# Editing a nanobody against an SDR family oxidoreductase

The target was an SDR family NAD(P)-dependent oxidoreductase from the Terrabacteria group.

Target sequence, possibly a single domain of the protein: MVENKVVVITGASSGIGQATALRLAQGGAKVVLSARRVERLKEIVHQITEAGGSASYMGADATSMKDVQALADFAVHTYGTIDVWVNNAGLMPLSFLNTHI

Starting nanobody, numbered sequentially along the chain: QVQLQESGGGLVQAGGSLTLSCAVSGLTFDGYDMGWFRQAPGKEREFVAAIDVADGTTYYTDSVKGRFTISRDNAKNTVFLQMNSLKPEDTAVYYCAALYPKPGVTKYRESDVAYWGQGTQVTVSS

This is the structural model for those sequences.
Amino acid sequence: MVENKVVVITGASSGIGQATALRLAQGGAKVVLSARRVERLKEIVHQITEAGGSASYMGADATSMKDVQALADFAVHTYGTIDVWVNNAGLMPLSFLNTHI
Amino acid sequence: QVQLQESGGGLVQAGGSLTLSCAVSGLTFDGYDMGWFRQAPGKEREFVAAIDVADGTTYYTDSVKGRFTISRDNAKNTVFLQMNSLKPEDTAVYYCAALYPKPGVTKYRESDVAYWGQGTQVTVSS
Repeated sequence: MVENKVVVITGASSGIGQATALRLAQGGAKVVLSARRVERLKEIVHQITEAGGSASYMGADATSMKDVQALADFAVHTYGTIDVWVNNAGLMPLSFLNTHI
Repeated sequence: QVQLQESGGGLVQAGGSLTLSCAVSGLTFDGYDMGWFRQAPGKEREFVAAIDVADGTTYYTDSVKGRFTISRDNAKNTVFLQMNSLKPEDTAVYYCAALYPKPGVTKYRESDVAYWGQGTQVTVSS
């Protein structure tokens, strides 16, 4: 049940990350896509929004606490909350998980 | 700590040119759109120009189109504003801004700004 949930997805420019973002947005989720390189992210977000979904993107290094915090701040700024964090990039600072979600 | 440091402001005659630059540190530059706002004496701060991080698309307020050019150098974490054909009406404090990316948006507002620079004065004399 993902309708109206705010979902952050790291590694979202990969094939699996992209497919996950598209499926969640189709289910009514508000998705925040992140990867190191943003060019593909802009294209994916455009595809989602053209289909009537809600999505935003921000470039971030998922191994950087600074970047992960900036991504969280962006998601909260954009959609007011974070309900789910999908760590598709493989790594995330453990201290962020313990203190923020 | 995030810092946006503007430089290149000053006094210039009408019809002249000036290049502003903004050195950015303490953030991941590739995570943000970048832009410039300005505040003329007695007026509210207004959007001037922005450049999209993903594809380099540029946006300008109408009064500067054709005269100002925004660019960014991701290797140097620097954003530039080339200002040509300057008019006395361009006199203002110019602020560099790191912007939250917004898909499908062609207008940036102060609420879109994640971080502000300190500002640099541009004065255009007639």

All structures and outcomes described here were predicted by a computational model and were not verified by measurement.

## CDR1 and CDR2 beside target M58 and K42

Step 1. Consider L27S+Y59F, which tended to worsen predicted binding relative to the parent sequence, the best design so far and here the starting nanobody. Binder L27 had grazed target K66, and binder Y59 had grazed target K42. Neither replacement held a lasting contact. Binder P103 gained packing against target Y57, but binder D52 and V53 stopped packing against target K42 and V38, respectively. These peripheral residues may have helped position the loops, though the cost could not be assigned to either edit.

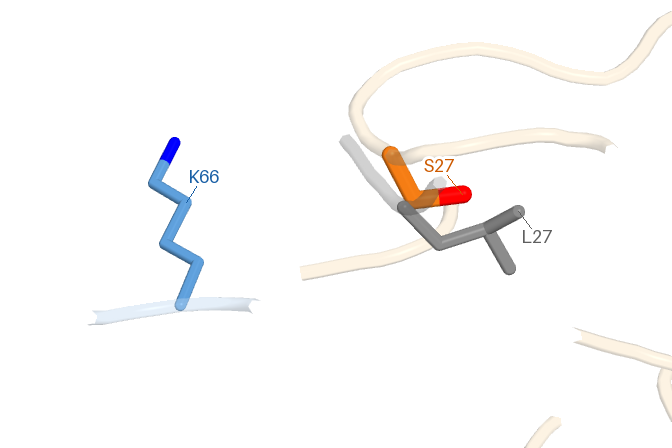
L27S beside target K66, with the old side chain in gray, the new one in orange and the target residue in blue. These views use one predicted model apiece and draw its polar contacts as dashes; a bond that most other predictions lack is treated as absent in the text.

Step 2. The predicted effect of Y32L on binding was negative. Leucine rested against target M58, as tyrosine had, and binder T28 gained a backbone hydrogen bond to target D67. In CDR2, however, binder D52 and D55 both lost their packing against target K42. A smaller, branched side chain could evidently reach the methionine, but perhaps seated the binder differently than the flat ring did.

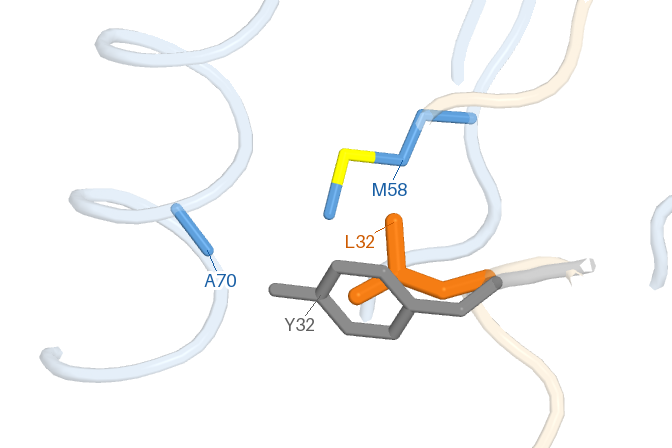
Y32L with target M58 and A70.

Step 3. The binder with Y32F+D55Q was a weaker predicted hit than the parent sequence. Phenylalanine preserved the contact with target M58. Binder D55 had packed against target K42 and formed a salt bridge with it, whereas neutral glutamine only brushed target E39 and K42. Binder D52 also lost its packing on that lysine. Removing the charge pair was a plausible cause, although the missing tyrosine hydroxyl could have contributed.

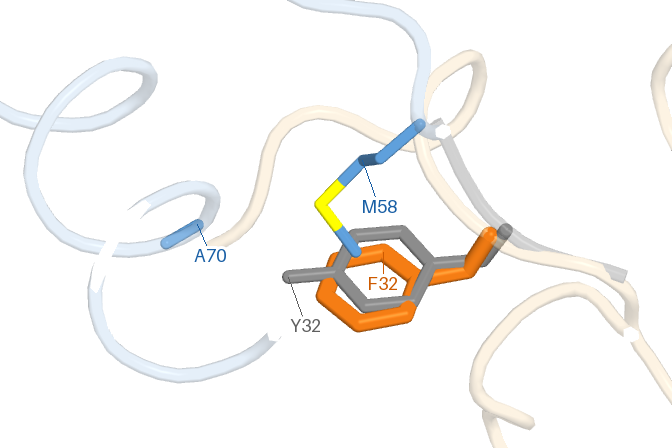
Y32F with target M58 and A70.

## CDR3 away from the contact surface

Step 4. Predicted binding to the target after V105P+K107H: improved, tentatively. Neither binder position made a persistent contact before or after, so the contacts did not explain the gain. Proline restricts the backbone and might have steadied CDR3, but its effect was not separated from that of the histidine. Both edits entered the parent sequence.

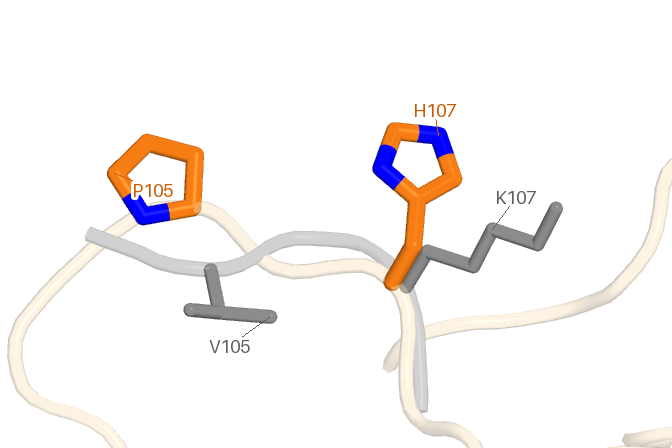
V105P+K107H, with no target residue near enough to be drawn.

## The loops across the target's helices and strand

Step 5. Consider A54E, which worsened predicted binding sharply. In CDR2, binder A54 had nestled against target V38 and K42 on a helix and target Y57 on a strand. With glutamate there, the model found no reliable placement for the binder. A nearby lysine might seem to invite an acid, but the space probably suited a methyl group and could not take a longer, charged side chain.

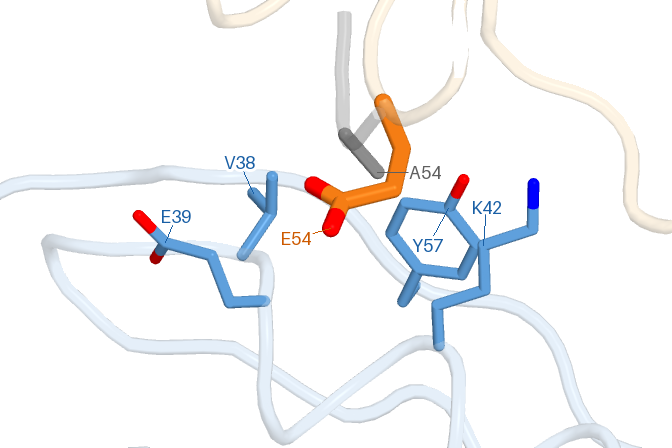
A54E among target V38, E39, K42 and Y57.

Step 6. The computed effect of G31E+Y100T on binding was strongly negative. Binder G31 had lain lightly against target M58 and G59, while binder Y100 in CDR3 had packed against the helical target residues F74 and H77. The edited complex was too uncertain to read contacts from. Threonine offers much less surface to those rings, and glutamate adds bulk and charge where there had been no side chain, so either edit could have been responsible.

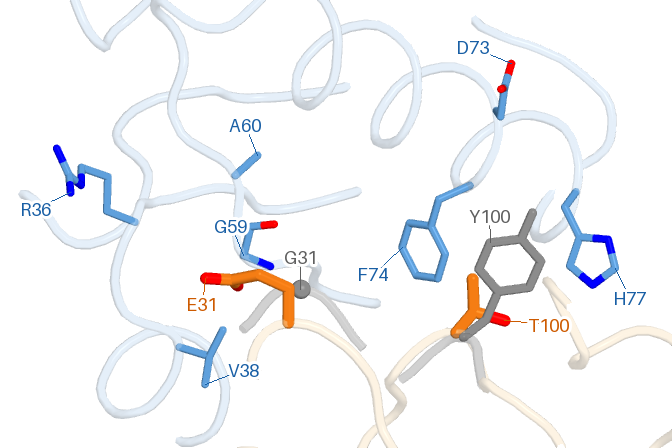
G31E+Y100T with target R36, V38, G59, A60, D73, F74 and H77.

Step 7. The binder with Y32R was predicted to be a far weaker hit than the parent sequence. The tyrosine had leaned on target M58, and the arginine variant could not be placed with confidence. A charged group was probably a poor neighbor for the nonpolar methionine. The milder loss with leucine suggested that hydrophobicity met part of the need at this position, with tyrosine's shape or hydroxyl supplying more.

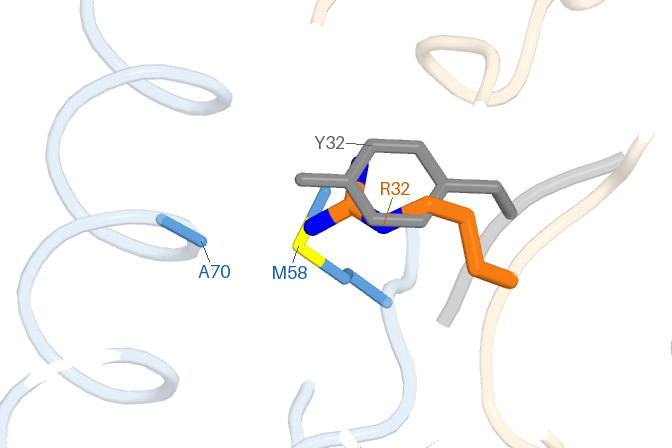
Y32R with target M58 and A70.

Step 8. Modelled binding to the target after P103Y: improved, tentatively. Binder P103 in CDR3 had rested on target V45. Tyrosine kept that contact and extended along the helix to target K42, H46 and T49, also forming a hydrogen bond with the histidine. The gain likely came from covering successive helical turns with a large side chain capable of both packing and polar bonding. P103Y was carried forward.

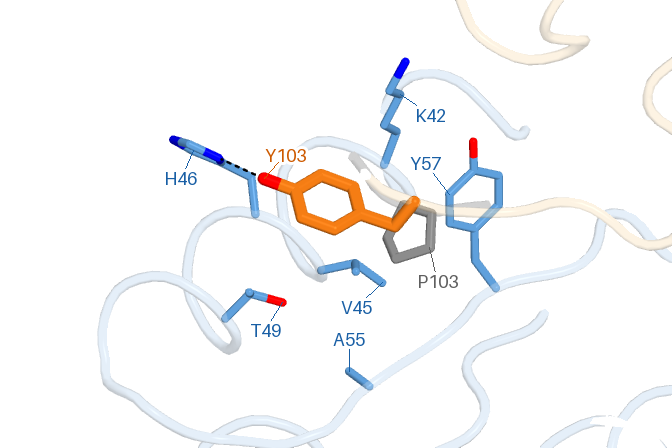
P103Y with target K42, V45, H46, T49, A55 and Y57.

## Around target K66, D67, K42 and H77

Step 9. Consider L27G, which tended to weaken binding in the model. Glycine, like leucine, made only glancing contact with target K66, but the neighboring binder T28 lost its hydrogen bond to target D67. This suggested that leucine mattered mainly by holding CDR1 in shape, something a flexible glycine would do less well.

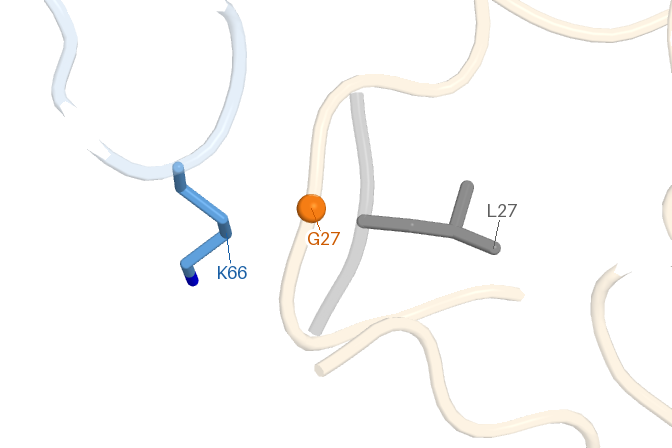
L27G beside target K66.

Step 10. The predicted effect of D52T+T57G on binding was strongly negative. Binder D52 had formed a salt bridge with target K42 and a hydrogen bond with target Y57, while binder T57 had only skimmed the lysine. Neither new residue stayed in touch with the target. Binder A54 and D55 also stopped packing against target K42, and a new contact between binder P101 and target M58 did not compensate. Losing the acid probably loosened CDR2, though the glycine may have shared the blame.

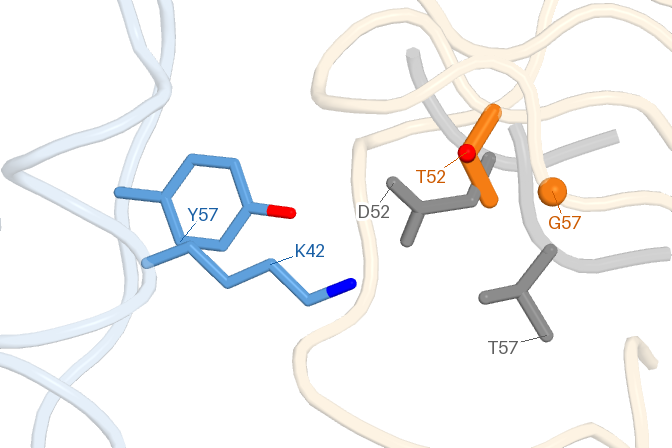
D52T+T57G with target K42 and Y57.

Step 11. The binder with S111T was, by prediction, a hit comparable to the parent sequence. Both serine and threonine at this CDR3 position just brushed target H77. The added methyl group apparently found nothing to grip or obstruct, and the parent sequence kept its serine.

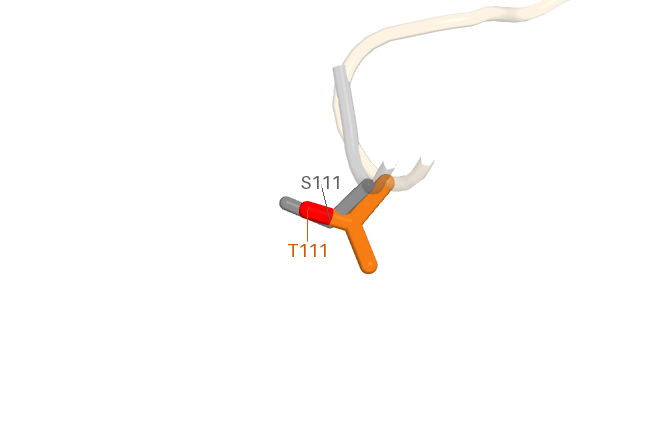
S111T, with no target residue close enough to be shown.

Step 12. Predicted binding to the target after T28G+Y100S: greatly reduced, tentatively. Binder T28 had packed against target D67 and hydrogen-bonded to it, and binder Y100 had covered target F74 and H77. With both side chains cut back, no dependable arrangement of the complex emerged. As in step 6, a large loss accompanied removal of the binder Y100 ring, which pointed to its importance without isolating it.

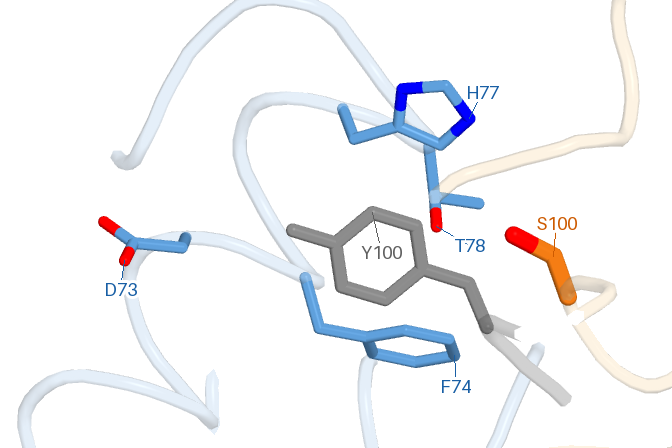
Y100S with target D73, F74, H77 and T78.

## The patch around target R36 and V38

Step 13. Consider D30I, which tended to improve predicted binding. Binder D30 in CDR1 had made only faint contact with target V38 and G59, whereas isoleucine packed against target R36 in a loop. Although arginine is positively charged, the aspartate had shown no salt bridge with it. Arginine also offers a hydrocarbon stem, which may have made a nonpolar partner more useful here. D30I joined the parent sequence.

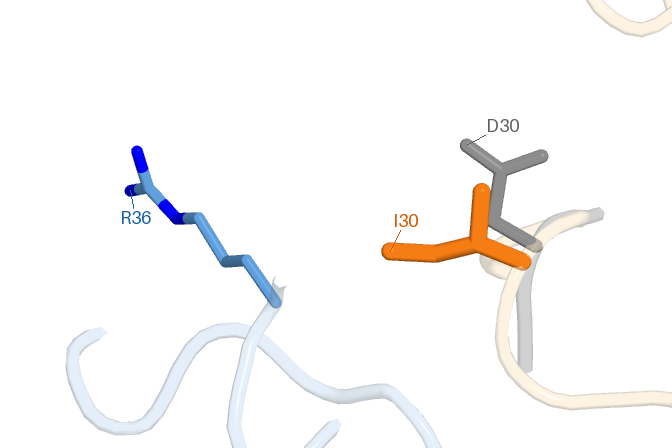
D30I beside target R36.

Step 14. The modelled effect of A54L on binding was strongly negative. Alanine's fit against target V38, K42 and Y57 gave way to a complex the model could not settle. Since uncharged leucine, like glutamate, brought a large loss, excess size was the simplest explanation for both.

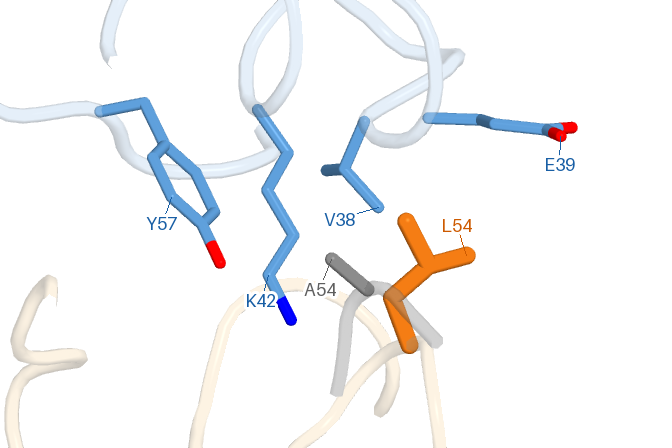
A54L among target V38, E39, K42 and Y57.

Step 15. The binder with I30Y was a predicted hit on a par with the parent sequence. Tyrosine retained isoleucine's packing against target R36 and also reached target G59 and A60. The wider footprint brought no clear benefit, for reasons the contacts did not reveal, and isoleucine stayed.

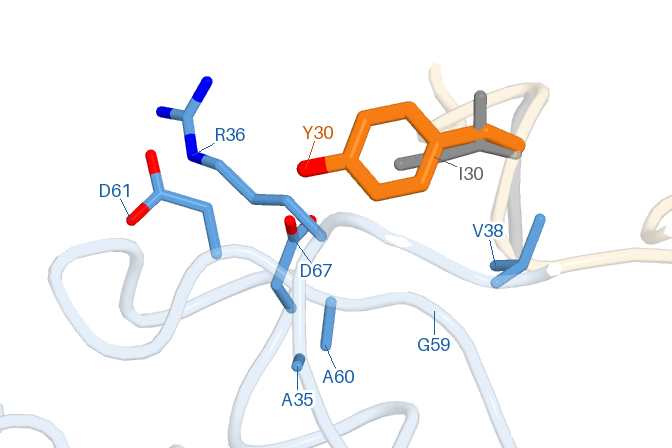
I30Y with target A35, R36, V38, G59, A60, D61 and D67.

## The target helix from K66 to H77 and the adjoining strand

Step 16. Computed binding to the target after L27Q+S111E: reduced, tentatively. Glutamine packed against target K66, which leucine had only grazed, and binder I30 gained contact with target G59 and A60. However, binder S111 by now had a backbone hydrogen bond to target H77, and glutamate kept only a slight touch there. Binder Y103 also lost its packing against target K42. These CDR3 losses may have outweighed the CDR1 gains, but neither edit was tested alone.

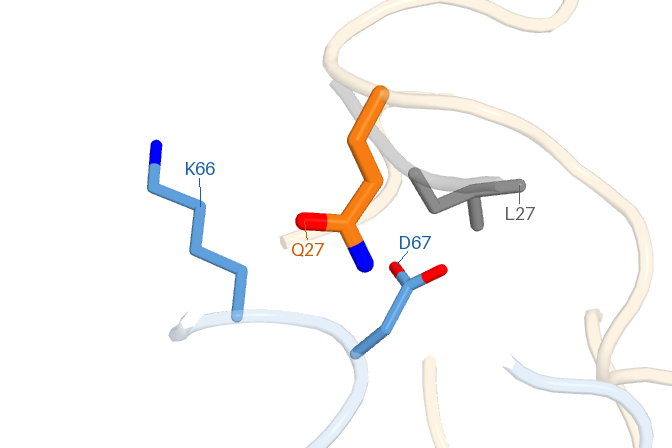
L27Q with target K66 and D67, the old binder superimposed on the new pose.

Step 17. Consider P101L, which greatly worsened predicted binding. Leucine lay against target Y57 and F74, just as proline had. Elsewhere, binder A54 lost its packing on target Y57, and binder Y103 lost its packing on target K42. The longer side chain, together with a freer backbone, may have shifted CDR3 and nudged CDR2 out of place.

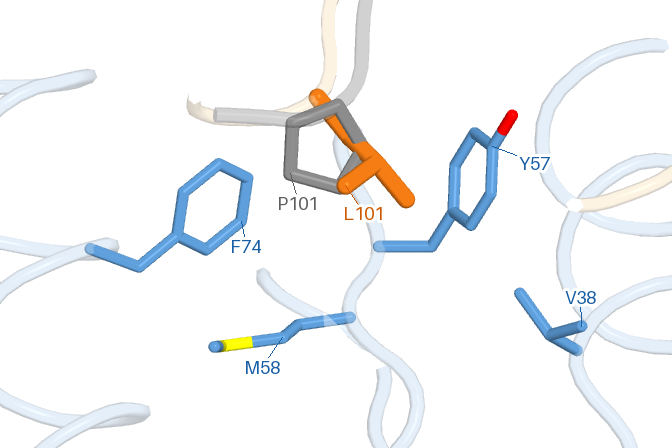
P101L with target V38, Y57, M58 and F74.

Step 18. The predicted effect of P101G on binding was negative. Glycine gave up proline's packing against target Y57 and scarcely reached target F74. The loss was smaller than with leucine, suggesting that underfilling this site cost less than crowding it, and that proline's compact, rigid ring suited it better than either.

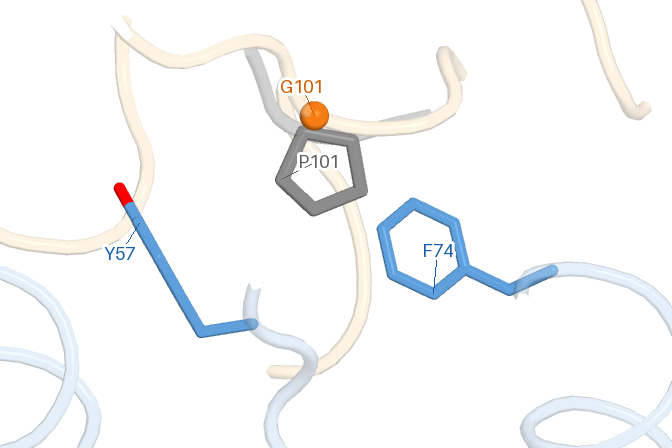
P101G with target Y57 and F74.

## The whole interface

The best design carried D30I+P103Y+V105P+K107H. It was predicted to bind far better than the starting nanobody, and its interface was modelled with confidence.

Final sequence: QVQLQESGGGLVQAGGSLTLSCAVSGLTFIGYDMGWFRQAPGKEREFVAAIDVADGTTYYTDSVKGRFTISRDNAKNTVFLQMNSLKPEDTAVYYCAALYPKYGPTHYRESDVAYWGQGTQVTVSS

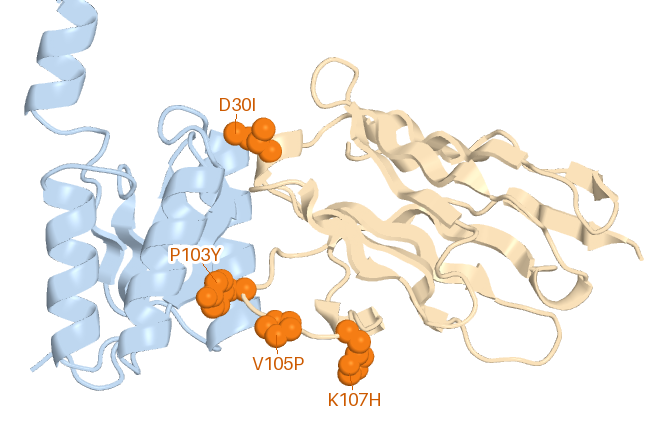
The final complex, with the target in pale blue, the binder in pale orange and side chains that differ from the start as orange spheres.

In CDR1, the predictions favored isoleucine or tyrosine over aspartate at binder position 30, packed against target R36. They favored tyrosine at binder position 32 against target M58, where leucine was poorer and arginine much poorer. Binder T28 supplied a hydrogen bond to target D67, possibly supported by binder L27, and every step that replaced this leucine fared worse.

In CDR2, they favored acids at binder positions 52 and 55 for salt bridges with target K42, although each was changed only alongside another edit. Binder position 54 appeared to need a side chain as small as alanine to fit against target V38, K42 and Y57.

In CDR3, they favored proline at binder position 101 against target Y57 and F74, and tyrosine at binder position 103 along the target helix from K42 to T49. An aromatic ring at binder position 100, against target F74 and H77, probably mattered too. Binder P105 and H107 helped as a pair without lasting target contact, and binder position 111, beside target H77, accepted serine or threonine.

Above all, the predictions argued against added bulk at binder positions 54 and 101, a positive charge beside target M58, and combinations that stripped away binder D52 or Y100.